# Nanobody substitutions at a helical site on an IS200/IS605 transposase

This site asks a binder to accommodate oily and charged groups side by side. On the target, an IS200/IS605 family transposase from Bacteroidales, methionine, isoleucine, leucine and tyrosine share a largely helical surface with acidic and basic residues. The problem is to cover the nonpolar groups without stranding a charge. All structures and binding effects described here are inferred by computation, not observed in experiments.

Target sequence: MSYTNLLYHIIFRTKDSLKTINLVNAPLLYNYIFGICRNKSCKLYRIGGVTDHIHIFAGLPPTLCVSDFVKLIKTESNKFMKNHRTEFPKFGGWGTGYCALTYSSRDREMIINYIKQQPEHHLGLGYADELRELLEENDVSYNLDYFDKD

Starting nanobody (VHH): QVQLVESGGGLVQAGGSLRLSCAASRRLRLIRNMAWFRQAPGKEREFVAKILWRSGSATYGDSVKGRFTISRDKGKNTVYLQMDSLKPEDTAVYYCAAMFTASDRIRAEDAAYWGQGTQVTVSS

The predicted pose of the binder on its target:
């Protein structure tokens, strides 16, 4: 019998960081993603974001690699928002790439609270600055020449 | 989880000085602002000062500007409040707060973590 607790904080942005996610209607998007998580046996702890990026905190089963999970979320949510143009009139797609960081269960409530407060947090930071800080805090190397490019 | 513990409060005469400390029980992950608030009896919590954790850039409430100095030591996970030229009006419980937001306009509602507070009493 194997025991896992694989907690991922996943972040990805809209194409070109354009502000294309309507925040009033964003809960419809979040509920759709929750359904995807449930169907893939992922435990969604928190989802949130602002107009140009999304944060997902979820537990993944060991049989689902994170790249496949993100690809599925991007593919299905892209179709969802483009089929709901009244609610998401400006959405033109997701950017390439994503950030995925793992955390221990001891950090679970902190990450949940961080995502819950996302609209308030971004009054002082853009996506690139937030991403840089997350990468540095988690010891992820990045190249300034290619940073924040599609 | 993260606990914030204030110290350094006490009784001091008007014109005197105190230095408050707020130590975090572990590394302050995802925290962008540390702040001091104070609450006098019968009043709401009042913003005193905040500091951006990475840069050390500080912002002060109007009632304390020029008299109080906020600083931090990232290696010790500690923020400080140097309070000079103290007045009886500074008498309050002083609370340390940690925030995820990098905003210069912070409110008590923005705090992710609070300390339990330390009493400062300034006598005439």
């Amino acid at each position: 019998m194997s025991y896992t607790n694989l907690l991922y904080h996943i972040i990805f942005r809209t194409k070109d960081s354009l502000k294309t996610i309507n925040l009033v209607n964003a809960p419809l998007l979040y509920n759709y993603i929750f359904g995807i998580c449930r169907n893939k046996s992922c435990k969604l702890y928190r989802i949130g974001g602002v107009t140009d990026h999304i944060h997902i905190f979820a537990g993944l089963p060991p049989t689902l690699c994170v790249s496949d999970f993100v690809k599925l979320i991007k593919t299905e949510s892209n179709k969802f928002m483009k089929n709901h143009r009244t609610e998401f009139p400006k959405f033109g797609g997701w950017g390439t790439g994503y950030c995925a960081l793992t955390y221990s269960s001891r950090d679970r409530e902190m990450i949940i609270n961080y995502i819950k407060q996302q609209p308030e947090h971004h009054l002082g930071l853009g996506y690139a600055d937030e991403l840089r800080e997350l990468l540095e805090e988690n010891d992820v190397s990045y190249n300034l020449d290619y940073f924040d490019k599609d | 989880q993260v606990q914030l513990v204030e110290s350094g409060g006490g009784l001091v005469q008007a014109g005197g000085s105190l230095r408050l400390s707020c130590a975090a029980s572990r590394r302050l992950r995802l925290i962008r602002n540390m702040a001091w608030f104070r609450q006098a009896p019968g009043k709401e919590r009042e913003f005193v000062a905040k500091i951006l954790w990475r840069s050390g850039s500080a912002t002060y409430g109007d009632s304390v500007k020029g008299r109080f100095t906020i600083s931090r030591d990232k290696g010790k996970n500690t923020v400080y409040l140097q309070m000079d030229s103290l007045k009886p009006e500074d008498t309050a419980v002083y609370y340390c707060a940690a925030m995820f937001t990098a905003s210069d306009r912070i409110r008590a509602e923005d705090a992710a973590y609070w300390g339990q507070g330390t009493q400062v009493t300034v006598s005439s």

Numbering is sequential along each chain and follows no antibody scheme. Substitutions are always in the binder, and each mutant is made from and compared with the current lead, initially the starting nanobody.

## R29I and S55Y

Binder R29 in CDR1 lies against target M110, while S55 in CDR2 has no stable partner. With both replaced, computed binding goes up, and this mutant becomes the current lead.

I29 packs against target Y103, D107, M110 and I111, whereas Y55 only grazes target E136. Binder I31 and Y113 also reach target M110. Isoleucine plausibly suits this mostly nonpolar patch better than arginine, although neither substitution is tested alone.

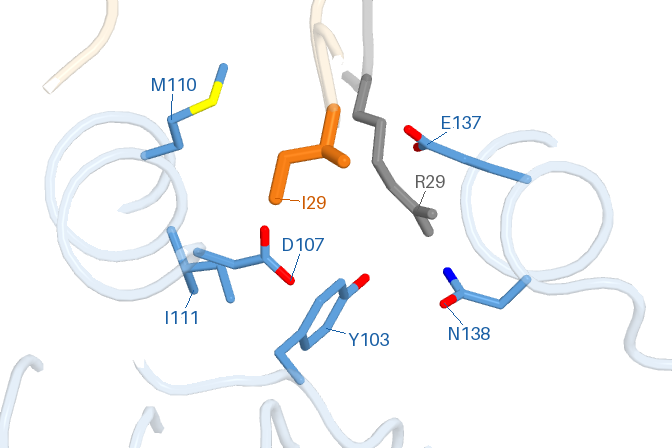
R29I, with the old side chain in gray, the new one in orange and target residues, including Y103, D107, M110 and I111, in blue. Here and below, any dashes link polar atoms that lie close in one sampled model; the text counts only contacts that most of the models share.

## L28I and A111G

L28 in CDR1 brushes target M110 and E137, and A111 in CDR3 brushes target Q117. Computed binding is essentially unchanged, so neither substitution is kept.

I28 settles against target M110, and binder R27 gains a salt bridge to target E137. However, binder L30 loses its backbone hydrogen bond to that glutamate and I31 leaves target M110, so gains and losses may cancel.

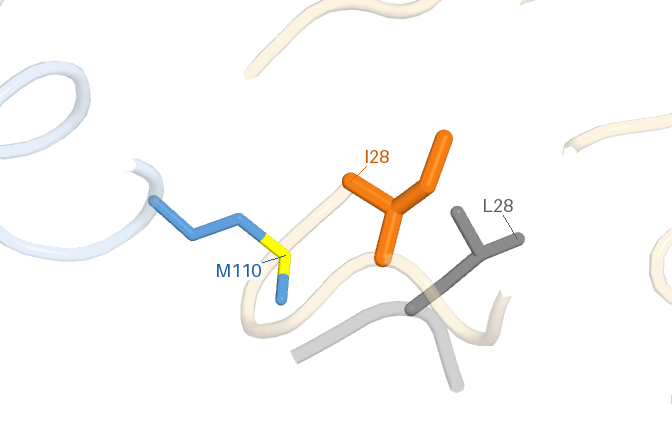
L28I beside target M110.

## L30E and A112L

L30 in CDR1 rests on target I111 and Y114 and makes a backbone hydrogen bond to target E137. A112 in CDR3 skims target Q117. The modelled interface deteriorates severely, and the pair is discarded.

No reliable pose emerges. A carboxylate between nonpolar side chains and near a glutamate would probably be costly, but A112L may contribute too.

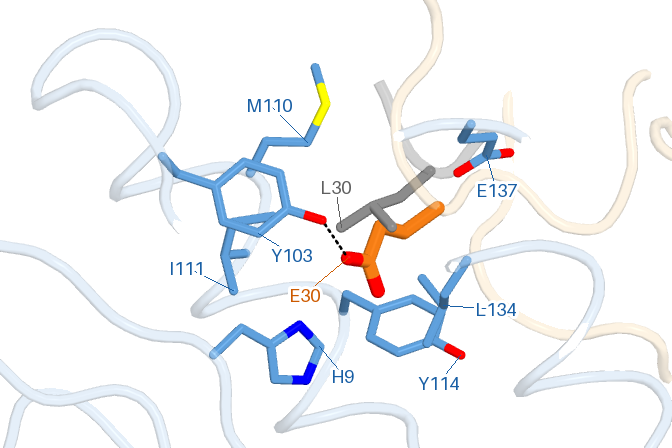
L30E with target residues including I111, Y114, L134 and E137.

## A102L and A111E

These CDR3 alanines make marginal contacts, A102 with target L123 and A111 with target Q117. Replacing them is computed to be unfavorable, and both are retained.

L102 finds no lasting partner, while E111 packs against target Q117 and binder F100 gains target H121. These contacts do not explain the decline.

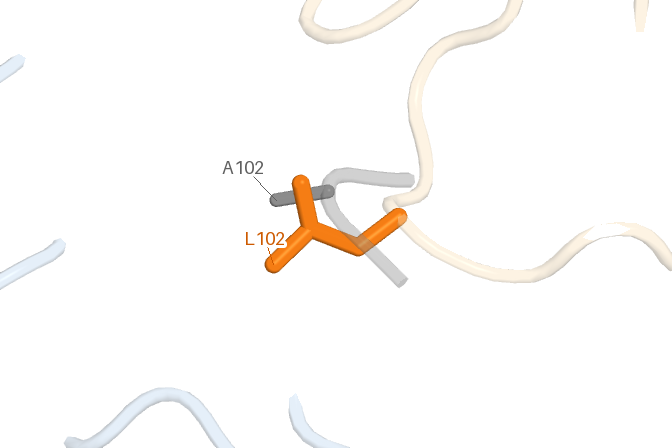
A102L, with the old binder overlaid on the new pose and no target residue near enough to draw.

## L52R

L52 in CDR2 has no persistent contact with the target. With arginine here, computed binding goes up sharply, and L52R joins the current lead.

R52 forms a salt bridge with target E133. Binder R54 and Y55 also gain hydrogen bonds to target E136, the former to its backbone. The long, positive side chain probably turns an idle position into an anchor on this acidic stretch.

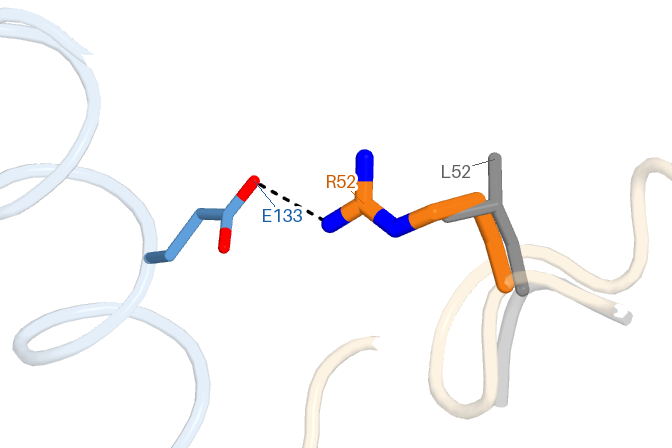
L52R beside target E133.

## R54Y

R54 in CDR2 engages target E136 through packing, a salt bridge and a hydrogen bond to its backbone. Tyrosine is computed to be strongly unfavorable and is rejected.

Y54 preserves only the packing, and binder R32 loses contact with target L125. The lost polar bonds may matter, as may the difficulty of fitting a rigid ring here.

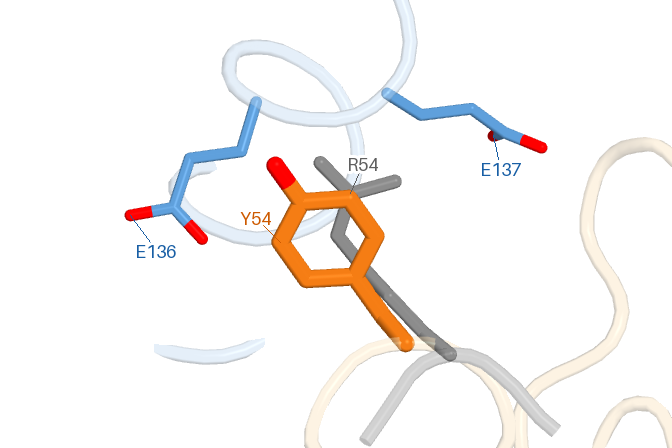
R54Y near target E136 and E137.

## L28T

L28 sits at the edge of the CDR1 contact, lightly touching target M110 and E137. Computed binding goes down with threonine, so leucine stays.

T28 holds no steady contact. Despite gains elsewhere, binder I29 loses target I111, I31 loses target M110, and L30 loses its hydrogen bond to target E137. Since isoleucine is tolerated in the earlier pair, a larger nonpolar residue may help support this loop.

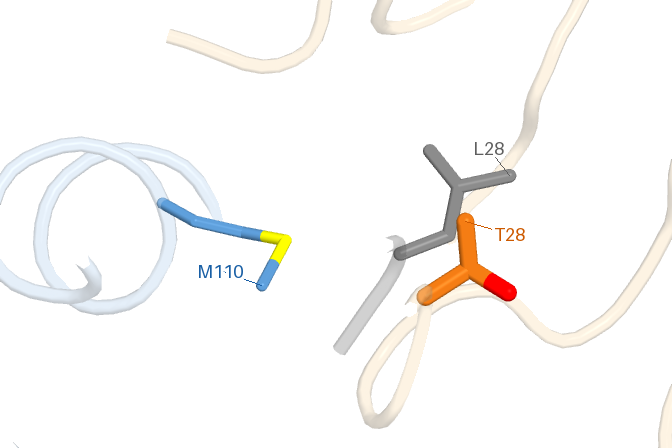
L28T near target M110.

## F100L and T101S

In CDR3, F100 lies across target N113, Y114, Q117 and H121, and T101 just reaches target H121. The modelled interface neither improves nor deteriorates appreciably, and the current lead stands.

L100 covers only target N113 and Y114, and binder R32 loses target Y114. S101, however, packs against target E120 and H121 and hydrogen-bonds to the E120 backbone, which may compensate.

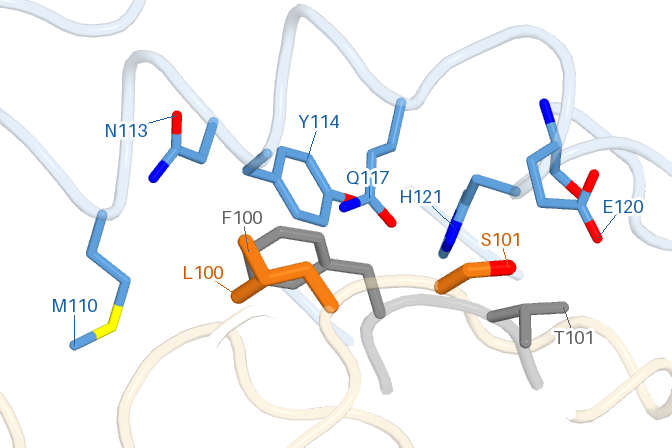
F100L and T101S with target residues including N113, Y114, Q117, E120 and H121.

## M99L and Y113L

M99 in CDR3 has no regular target partner. Binder Y113, in the same loop, packs against target M110 and hydrogen-bonds to target N113. With leucine at both positions the modelled interface improves, and both substitutions are carried forward.

L99 remains out of contact. L113 keeps target M110, which binder F100 now also reaches. Binder V2 leaves that methionine, and the hydrogen bonds from R54 and Y55 to target E136 disappear. CDR3 may fit better around the methionine, but the credit cannot be divided between the leucines.

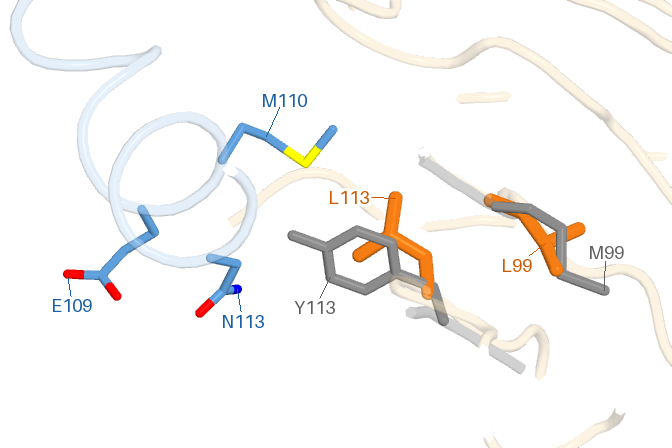
Y113L and M99L, shown with target E109, M110 and N113.

## R52N and Y55R

In the current lead's CDR2, R52 forms a salt bridge with target E133, and Y55 hydrogen-bonds to target R132 and E133. The double substitution is computed to be unfavorable and is dropped.

N52 has no stable contact, and R55 places its positive charge near target R132. Both the missing salt bridge and the repulsion are plausible causes, suggesting that the placement of a charge matters.

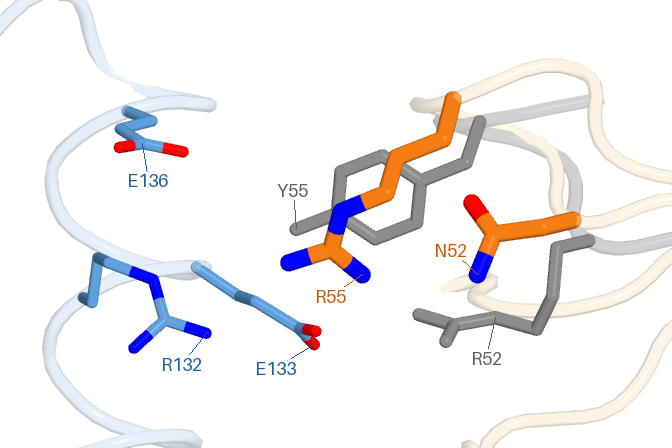
Y55R and R52N with target R132, E133 and E136.

## D110T and L113M

Within CDR3, D110 grazes target Q117 and H122, while L113 rests on target M110. Computed binding holds level, and neither change is adopted.

T110 still skims target Q117, and M113 takes over the packing against target M110. A peripheral change and an exchange of similar nonpolar side chains apparently disturb little.

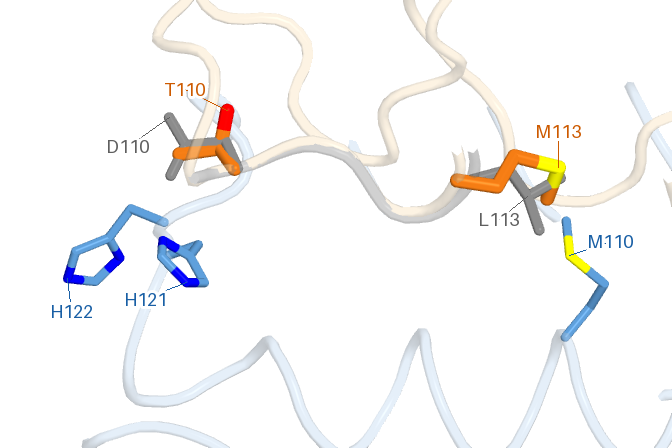
D110T and L113M with target M110, H121 and H122.

## Y55T and L113M

Binder Y55 supplies hydrogen bonds to target R132 and E133, and L113 contacts target M110. For this mutant, computed binding goes down, leaving the current lead in place.

M113 maintains the packing, but T55 has no lasting partner. Binder R54 loses packing against target E136 while gaining a salt bridge to target E133. Because L113M is tolerated in the preceding pair, the likelier cause is threonine's shorter reach.

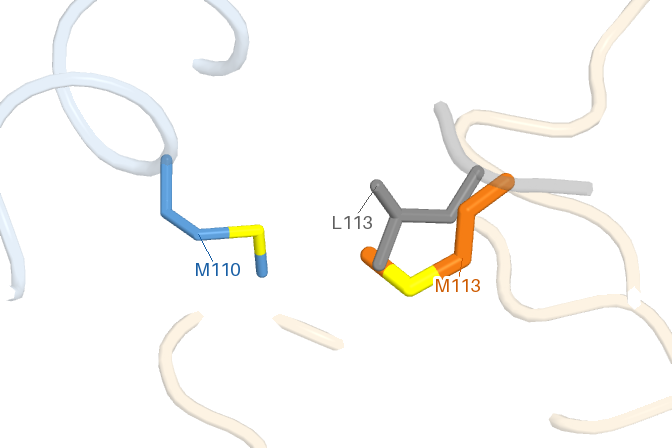
L113M beside target M110.

## F100W

F100 in CDR3 now spans target M110, N113, Y114 and Q117. With tryptophan, the modelled interface deteriorates markedly, so phenylalanine is kept.

W100 retains target N113, Y114 and Q117 but trades M110 for H121. The smaller leucine is tolerated alongside T101S without reaching that methionine, so excess bulk is a more likely explanation than the lost contact alone.

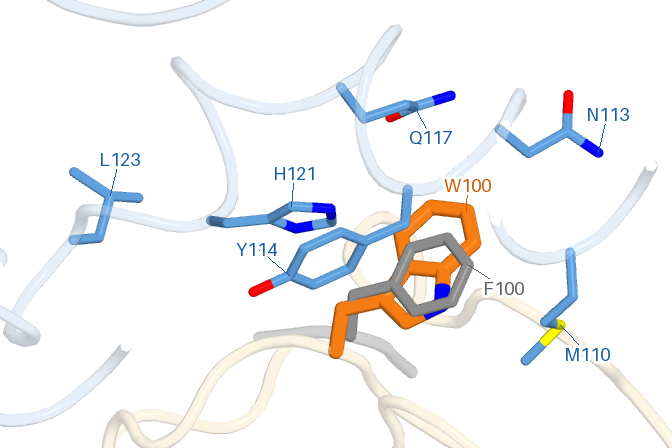
F100W among target M110, N113, Y114, Q117, H121 and L123.

## S103L

S103 in CDR3 lightly touches target L123 and G124. Leucine is computed to be neutral and is not taken up.

L103 packs against target G124. Glycine has no side chain to bury, which may be why the added contact yields so little.

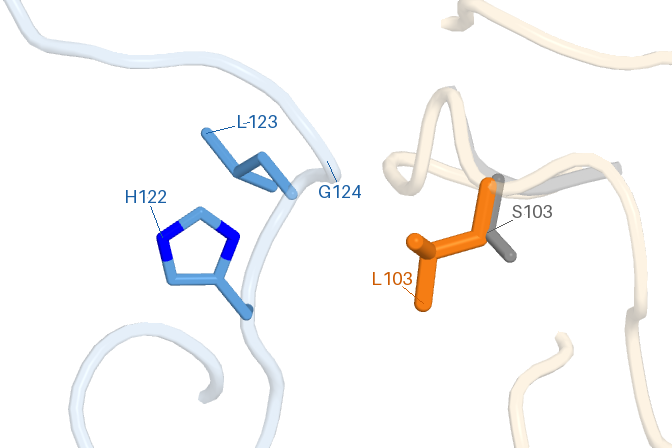
S103L near target H122, L123 and G124.

## R26Y and R54T

R26 in CDR1 forms a salt bridge with target D107 but lies against the like-charged target R106. R54 in CDR2 packs and pairs with target E136. Computed binding barely moves, and the current lead keeps both arginines.

Y26 packs against target R106 without repulsion, and binder R27 takes over the bridge to target D107. T54 makes no steady contact. Either a gain in CDR1 offsets that loss, or the bridge to target E136 is dispensable and the earlier R54Y result mainly reflects a poorly fitting ring.

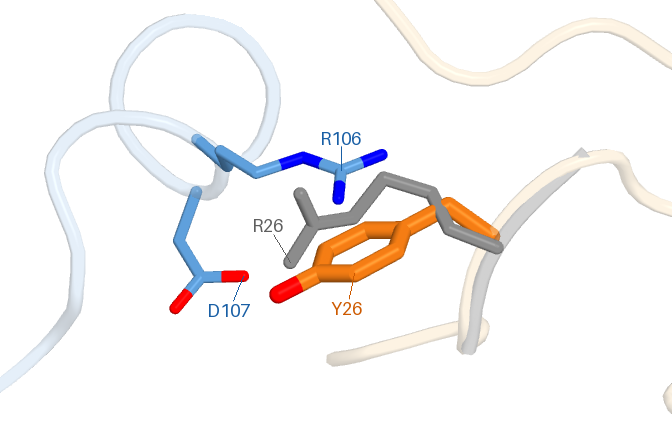
R26Y with target R106 and D107.

## I31F and D110L

I31 in CDR1 packs against target M110, while binder D110 in CDR3 brushes target Q117 and H122. Together, the substitutions are computed to be unfavorable, and neither is kept.

F31 still contacts target M110, and L110 only grazes target Q117. Binder L113 loses target M110, although V2 regains it, and I29 loses target I111. The ring may crowd its neighbors, but an effect of D110L cannot be excluded.

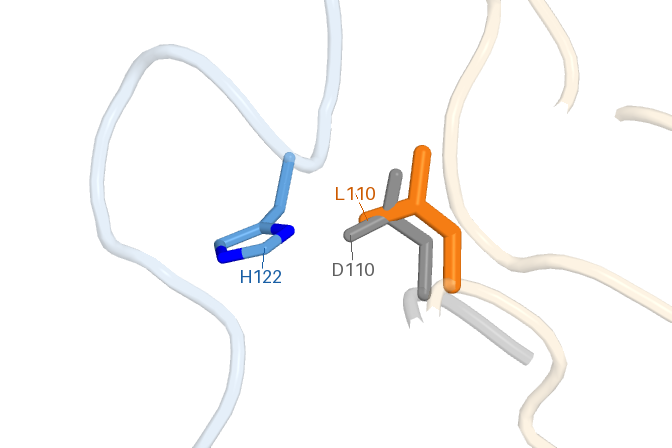
D110L near target H122.

## R32L

R32 in CDR1 packs against target Y114 and L125, hydrogen-bonds to that tyrosine and forms a salt bridge with target E133. Computed binding goes down with leucine, which is rejected.

L32 touches target L125 and E133 but can make neither polar bond, and a new bridge from binder R54 to target E133 apparently fails to compensate. Arginine seems suited here because it combines a stem that packs with a charged tip.

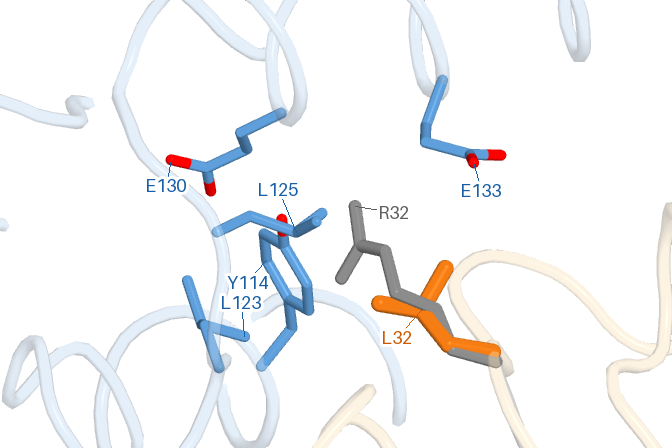
R32L with target Y114, L123, L125, E130 and E133.

## R27I and R32E

In CDR1, R27 makes only glancing contact with target E137, whereas R32 engages target Y114, L125 and E133. The modelled interface deteriorates drastically, and the mutant is set aside.

The binder can no longer be placed with confidence. E32 would bring negative charge toward target E133, a likely source of repulsion, although the share of R27I is unknown.

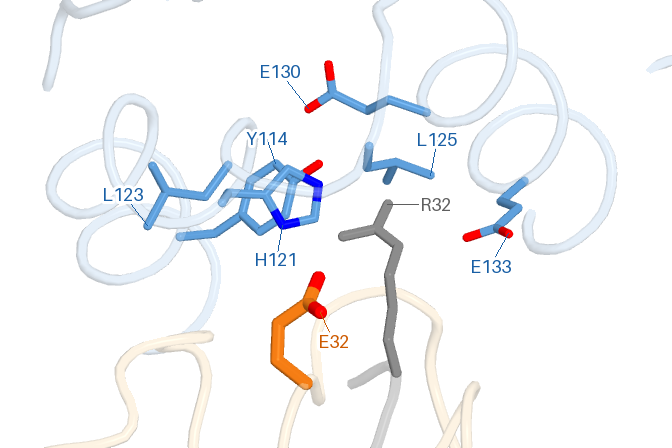
R32E with target residues including Y114, L125, E130 and E133.

## The design with R29I, L52R, S55Y, M99L and Y113L

The best design overall carries these five substitutions. Its computed binding is far above that of the starting nanobody, and its interface is predicted with confidence.

Final sequence: QVQLVESGGGLVQAGGSLRLSCAASRRLILIRNMAWFRQAPGKEREFVAKIRWRYGSATYGDSVKGRFTISRDKGKNTVYLQMDSLKPEDTAVYYCAALFTASDRIRAEDAALWGQGTQVTVSS

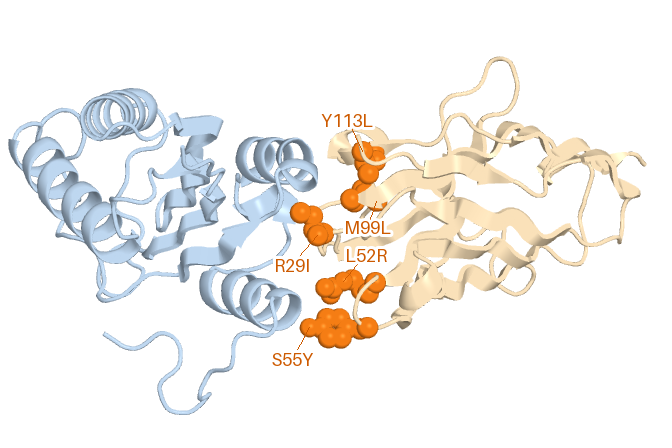
The whole final complex, with the target in pale blue, the binder in pale orange and side chains that differ from the start as orange spheres.

## What the target wants from a binder

The predictions favor medium-sized nonpolar side chains around target M110, I111 and Y114, supplied by binder I29, L30, I31, F100 and L113, with L28 in support. Methionine appears acceptable at binder position 113, as does leucine at 100 when paired with S101. Binder T101 and A102 secure the edge through hydrogen bonds to the backbone of target H122 and L123.

At target E133, the predictions favor arginines at binder positions 32 and 52, with a long hydrogen-bonding side chain such as Y55 nearby. Binder R54 pairs with target E136, although the need for that charge is uncertain.

The models disfavor the binder substitutions F100W, R54Y, L28T and R32L. Combined substitutions also caution against acids at binder positions 30 and 32, arginine or threonine at 55, and an aromatic ring at 31. Extra nonpolar bulk at binder positions 102, 103 and 110 brings no predicted benefit in the mutants examined.